# A nanobody against a gammaproteobacterial phosphatase domain

The surface this nanobody covers is made mostly of loops, with a few helical residues, and carries many charged side chains. It belongs to the DSP-PTPase phosphatase fused to NAD+ kinase domain-containing protein of Gammaproteobacteria.

Target sequence: MSYLKSIKEKAIKIGLLIVLSLSLQVCSNESTNPAGYDMRNTAIPVTNLTTGGQPSKNDLAKMAKNGVKVIVNLRTKGEFRKFDEKKVVESLGMKYVSIPIGDEKDFNLNNVKLLDEALAGLKSPAVVHCASSNRVGGLLALRENLIKNSSVQDSITFGRKSGMGSSEKTVKKLFK

Starting nanobody (VHH): EVQLVESGGGLVQAGGSLRLSCVASGIILSDHDLAWYRQPPGNERDWVATIDGSDTYYADSVKGRFTVSRDNAKNTLYLQMNSLEPEDTATYYCWDMFAIIWGQGTLVTVSS

The predicted pose of the binder on its target:
Amino acid sequence: MSYLKSIKEKAIKIGLLIVLSLSLQVCSNESTNPAGYDMRNTAIPVTNLTTGGQPSKNDLAKMAKNGVKVIVNLRTKGEFRKFDEKKVVESLGMKYVSIPIGDEKDFNLNNVKLLDEALAGLKSPAVVHCASSNRVGGLLALRENLIKNSSVQDSITFGRKSGMGSSEKTVKKLFK
Amino acid sequence: EVQLVESGGGLVQAGGSLRLSCVASGIILSDHDLAWYRQPPGNERDWVATIDGSDTYYADSVKGRFTVSRDNAKNTLYLQMNSLEPEDTATYYCWDMFAIIWGQGTLVTVSS
Repeated sequence: MSYLKSIKEKAIKIGLLIVLSLSLQVCSNESTNPAGYDMRNTAIPVTNLTTGGQPSKNDLAKMAKNGVKVIVNLRTKGEFRKFDEKKVVESLGMKYVSIPIGDEKDFNLNNVKLLDEALAGLKSPAVVHCASSNRVGGLLALRENLIKNSSVQDSITFGRKSGMGSSEKTVKKLFK
Repeated sequence: EVQLVESGGGLVQAGGSLRLSCVASGIILSDHDLAWYRQPPGNERDWVATIDGSDTYYADSVKGRFTVSRDNAKNTLYLQMNSLEPEDTATYYCWDMFAIIWGQGTLVTVSS
């Protein structure tokens, strides 16, 4: 009965491979990331706005394919050196906007206005990022209050949804 | 409250070595990205080195001479500075990229 035993052994091995391959497919974490990007703390606080930490080159390529038109980077000069982000963003046909936030004084109306202009009414998808999303959430909370005239509480809520953390202390002092 | 406290600065002869420390409180240092900056006398702060998860990278002027590392058990960031040059004279700061918090700085003077 060597033939029948051989068939059973092959069927068992094939069954194990199928189960393992299905388990790997089911265990994909793409469904747990709202935008499908590897950026730390990725969020979509409102239609056409994605917020997060530092995008990879692979993230930037995906953003271009997904129709993102502008990348707003709040990181300071020298803070990131793995690649030339401006060059990569522009080579992919997206606009690159730098609004460096390195200190509490950089949370100000001028930088909020620059962010608002870069978002261009969110007519097209935009990404705003820093290292972790904290600065992004803080500046967006200020924009909610100072430009969009949202209440303090609604501005805090939007900032937190966008990744605001420790910058909340700074921006709360600046609300109208 | 997040605090960063630098230490280990001092006077050293050219070609010498120093190790700077940055002790963090109010955060778990392994959860944050951190950098070393320096401010030469009368100049702006210049980026020196970054630690980002397990990745490290350096300004061209210090590459091969400086090493950033951390000890998570001591909640401390280090900057090992070797082959020091007079141009390395500056106040050195650590910076928490997530919390946007600076330390008070530690002065390094490299004499020729």

Residues are numbered sequentially along each chain, not by an antibody scheme. Every structure and every effect on binding described here is computed rather than measured.

In the starting model, the binder's CDR3 lies against target residues that include R40, E79, F107 and R135, while its CDR2 meets the target's R81 and K82. Each mutant carries one substitution and is compared with its parent, the best design up to that point.

## CDR3 and the flanking CDR2

F98L replaces a binder phenylalanine that rests against the target's R40, A131 and S132 and makes a backbone hydrogen bond to N134. The result is predicted to be a looser binder than the parent. Leucine keeps the same partners, and a salt bridge even appears between binder D33 and target R40. The contacts do not explain the loss, though a flat ring may fit here better than a branched chain.

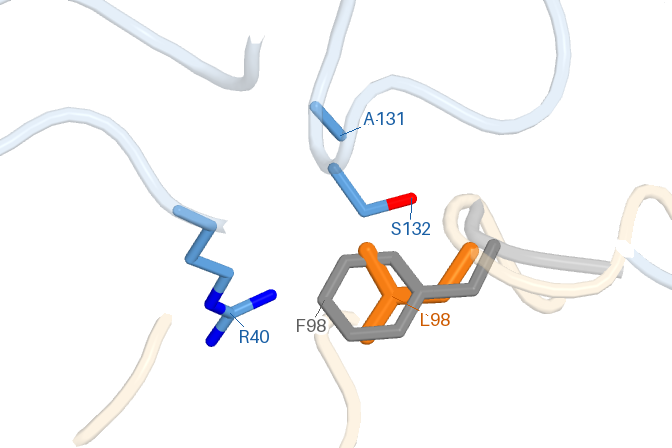
F98L beside target R40, A131 and S132, with the old side chain in gray, the new one in orange and target residues in blue. Only one of the repeated predictions is pictured each time, with dashes for its possible hydrogen bonds; only those that persist from model to model count as bonds in the text.

D55E lengthens a CDR2 aspartate that lies against the target's K82 and forms a salt bridge with it. In the prediction, the D55E form performs about on a par with the parent, which is retained. Glutamate only grazes K82, suggesting that this salt bridge contributes little.

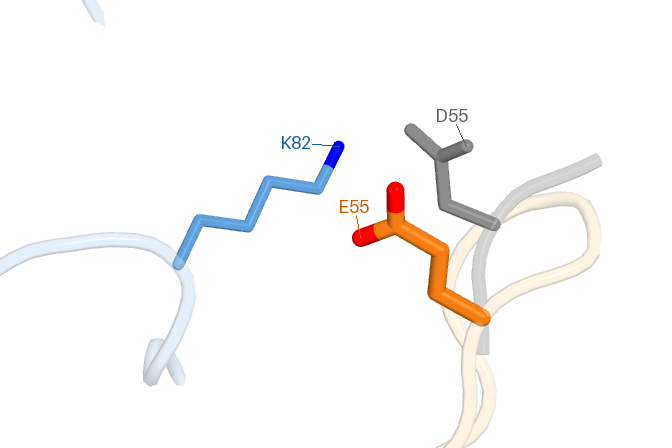
D55E beside target K82.

I100E puts a charge in place of a CDR3 isoleucine nestled against the target's D103, F107 and R135. Predicted affinity falls sharply. The mutant has no reliable pose, so its contacts cannot be read, but a carboxylate is probably costly to bury beside the ring of F107 and the acidic D103.

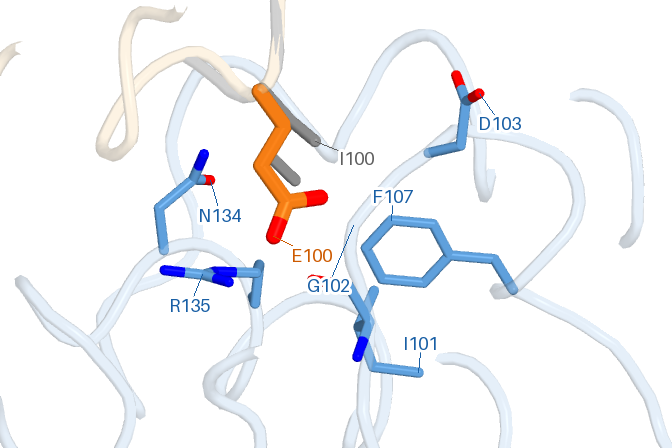
I100E laid onto the parent's pose, among target residues including D103, F107 and R135.

M97D changes a binder methionine whose side chain leans on the target's E79 and whose backbone hydrogen-bonds to R135. This mutant should bind far less avidly than the parent. It too cannot be placed with confidence. A plausible cause is that aspartate gives up nonpolar surface while bringing negative charge near E79.

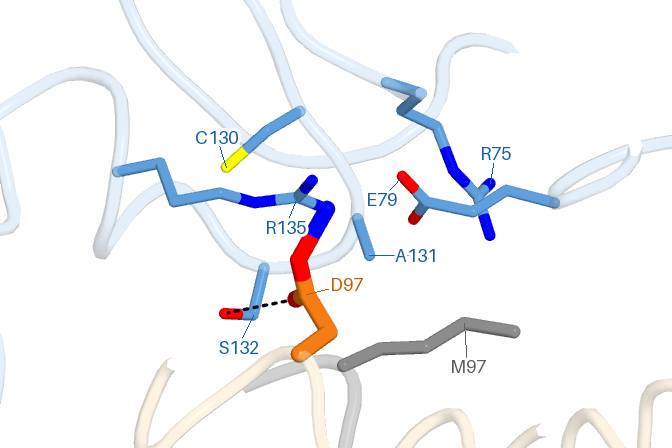
M97D with nearby target residues, including R75, E79 and R135.

Y58D removes a CDR2 tyrosine that only brushes the target's R81. The substitution is predicted to leave a roughly equally good binder, and it is not carried forward. Aspartate finds no lasting partner, although binder D33 pairs with target R40 elsewhere. Position 58 appears peripheral.

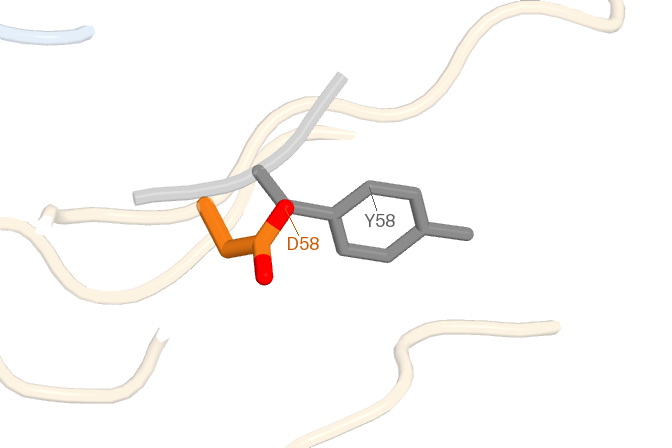
Y58D, with no target residue close enough to be drawn.

F98H tries a smaller, polar ring where the binder's phenylalanine meets target R40, A131 and S132. All told, the variant is expected to bind more weakly. Histidine hydrogen-bonds to R40 but loses touch with A131, while binder W102 gains contact with target D103. The new bond apparently does not repay the lost nonpolar surface.

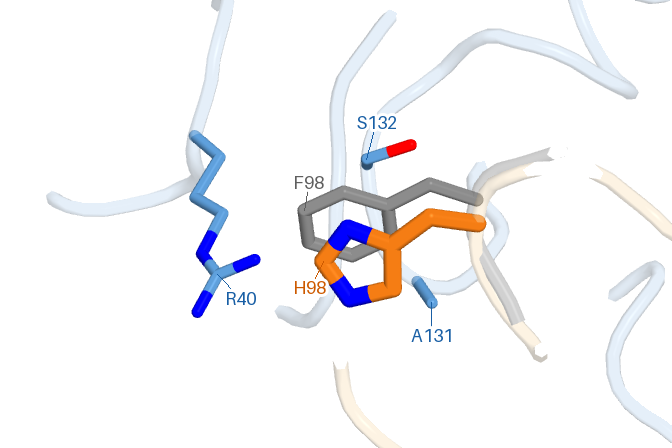
F98H beside target R40, A131 and S132.

## CDR2 position 52

D52E extends a binder aspartate that makes only glancing contact with the target's K82. The resulting nanobody is modelled as a tighter binder and becomes the parent. Glutamate forms a salt bridge with target R75, probably because the extra methylene brings its charge within reach. That seems to outweigh the loss of binder W47's hydrogen bond and packing with target G78.

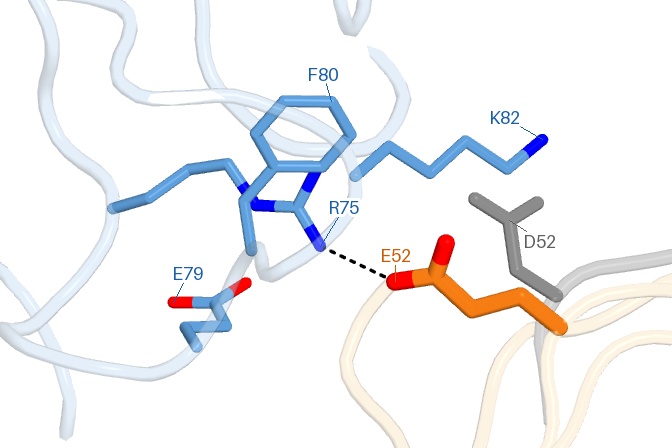
D52E among target R75, E79, F80 and K82.

E52W exchanges that glutamate, paired with target R75, for a bulky aromatic residue. The E52W form is predicted to perform far worse than the parent. No dependable pose emerges. Tryptophan cannot make the salt bridge and may also crowd the site, and the two effects cannot be separated here.

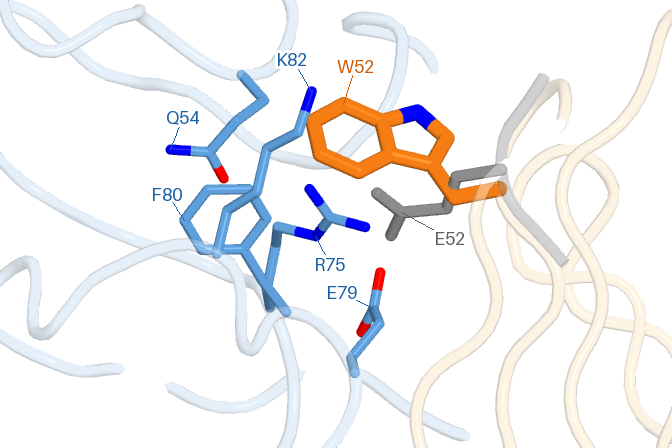
E52W among target Q54, R75, E79, F80 and K82.

## CDR3 facing the target's E79 and R40

M97W enlarges the binder side chain that lies along target E79. Computed affinity drops steeply. Tryptophan touches the target's T76 and E79, and binder D33 gains a salt bridge to target R75. However, binder W95 loses its contact with E79, and binder W102 loses its hydrogen bond to the backbone of target G102. The large ring likely makes room at its neighbours' expense.

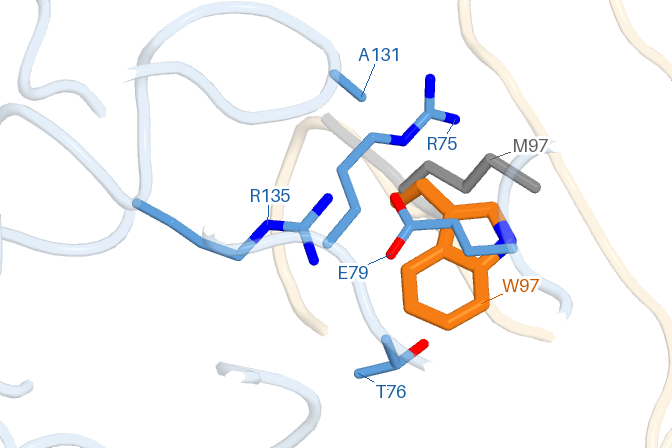
M97W with nearby target residues, including R75, T76 and E79.

F98Y adds a hydroxyl to the binder ring seated on target R40, A131 and S132. The mutant should bind less avidly than the parent. Tyrosine preserves those contacts and adds a hydrogen bond to R40, so the contacts alone do not account for the result. The hydroxyl may cost more to strip of water or accommodate than its bond returns.

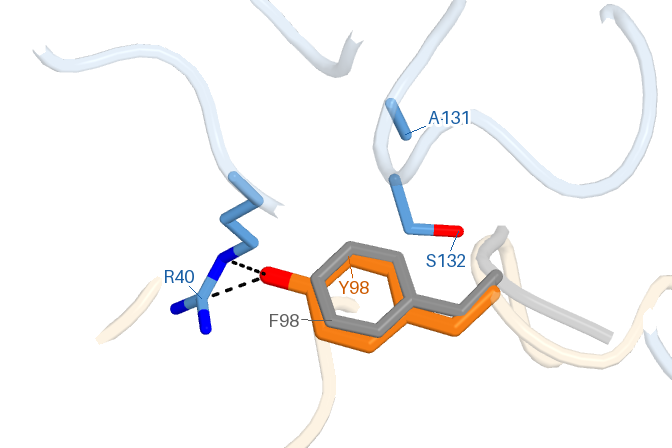
F98Y beside target R40, A131 and S132.

M97E swaps the binder methionine next to target E79 for an acid of similar length. This leaves a weaker predicted binder. Glutamate retains the packing on E79 and the backbone bond to target R135, and reaches target R75 for a salt bridge, but its charge sits close to that of E79. Partial compensation for that repulsion could explain why it fares less badly than aspartate did.

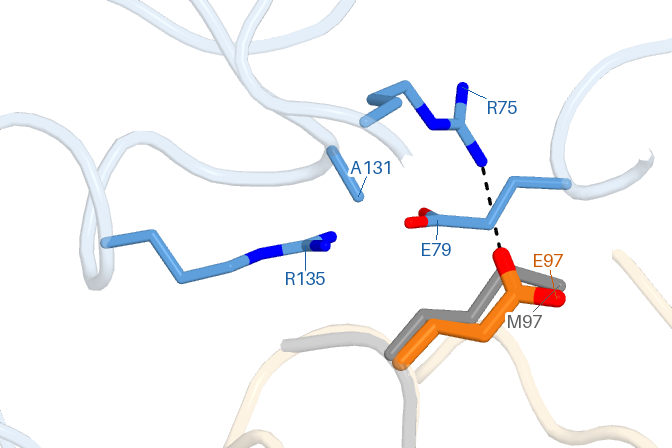
M97E among target R75, E79, A131 and R135.

## The aromatic contacts of CDR2 and CDR3

Y57F takes the hydroxyl off a CDR2 tyrosine lying against the target's R81 and K82. Overall, the variant is computed to bind more strongly, and it becomes the parent, carrying E52 with it. Phenylalanine has the same partners, and the binder's E52 and D55 now both press against K82. Removing the hydroxyl may let the loop settle more closely around that lysine.

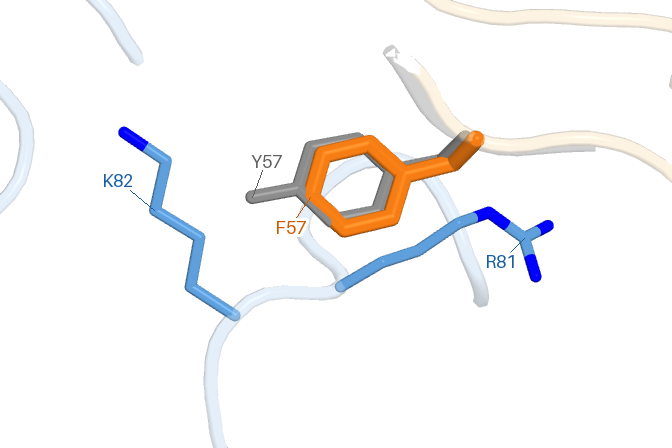
Y57F beside target R81 and K82.

F98N puts a small amide in place of the binder ring that spans target R40, A131 and S132. The outcome is a far looser predicted binder than the parent. Asparagine touches only S132, the backbone bond to target N134 is gone, and the pose shifts, with binder E52 no longer packed against target K82. The ring therefore seems to help position the whole nanobody.

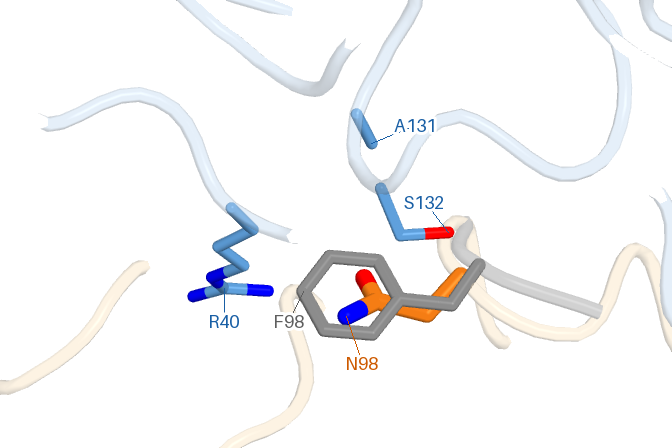
F98N beside target R40, A131 and S132.

## CDR3 facing the target's F107

I100L moves the branch point of a binder side chain that, in this parent, contacts target F107 and R135. Predicted affinity rises, and the substitution is kept. Leucine holds both partners and also reaches the target's I101, G102 and D103. New backbone hydrogen bonds join binder F98 to target S132 and binder A99 to target N134. Branching farther from the backbone probably lets CDR3 sit more snugly.

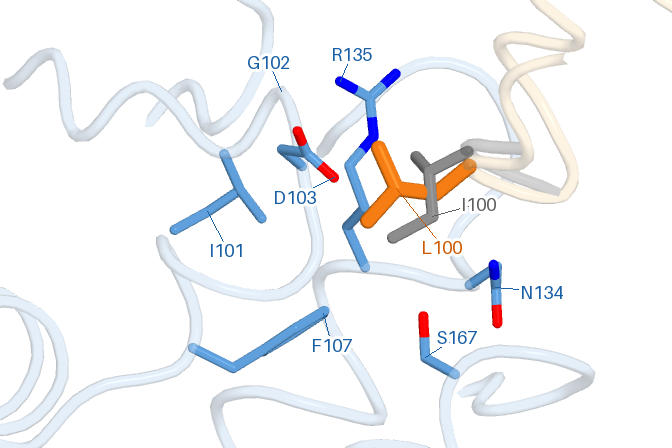
I100L with nearby target residues, including I101, G102, D103, F107 and R135.

L100N replaces that leucine, which touches target I101 through D103, F107 and R135, with a polar residue of similar shape. The mutant should bind much less avidly than the parent. Asparagine keeps only R135, and gains elsewhere, binder Y37 with target T76 and binder W95 with R135, do not make up for it. As with glutamate, the likely problem is polarity in a site that prefers hydrocarbon.

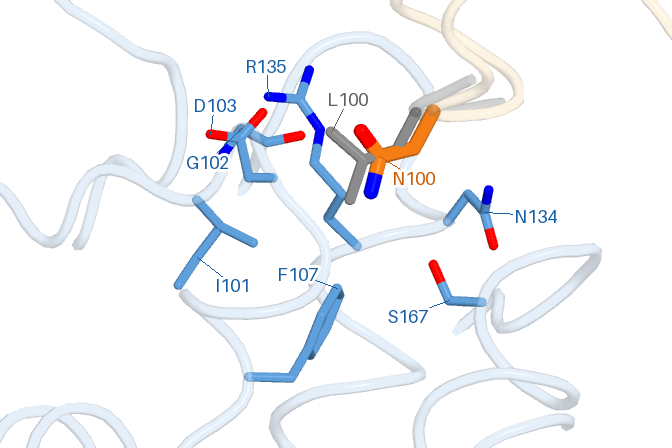
L100N with nearby target residues, including I101, D103, F107 and R135.

## The interface as a whole

The best design combines D52E, Y57F and I100L. It is predicted to bind far better than the starting nanobody, and its interface is modelled with confidence.

Final sequence: EVQLVESGGGLVQAGGSLRLSCVASGIILSDHDLAWYRQPPGNERDWVATIEGSDTFYADSVKGRFTVSRDNAKNTLYLQMNSLEPEDTATYYCWDMFALIWGQGTLVTVSS

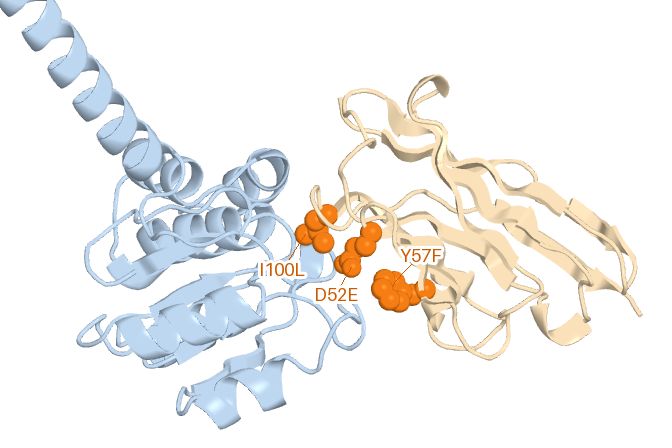
The final complex, with the target in pale blue, the binder in pale orange and the side chains that differ from the start as orange spheres.

The predictions favor a closely fitted, nonpolar CDR3, despite the target's many charges. That means a slim, uncharged methionine at binder position 97 beside target E79, a plain phenyl ring at 98 against target R40, A131 and S132, and leucine at 100 against target F107 and R135. The loop's backbone supplies hydrogen bonds to the target's S132, N134, R135 and S166, and the binder's W95 and W102 support it on either side.

In CDR2, they favor an acid at 52 long enough to reach target R75 and K82, and phenylalanine at 57 against target R81 and K82. Binder positions 55 and 58 each tolerate the one substitution tried.

They disfavor acids at binder positions 97 and 100, tryptophan at 52 and 97, asparagine at 98 and 100, and even the conservative replacements tried for F98. An added hydrogen bond or salt bridge from a CDR3 side chain is not by itself a sign of tighter predicted binding.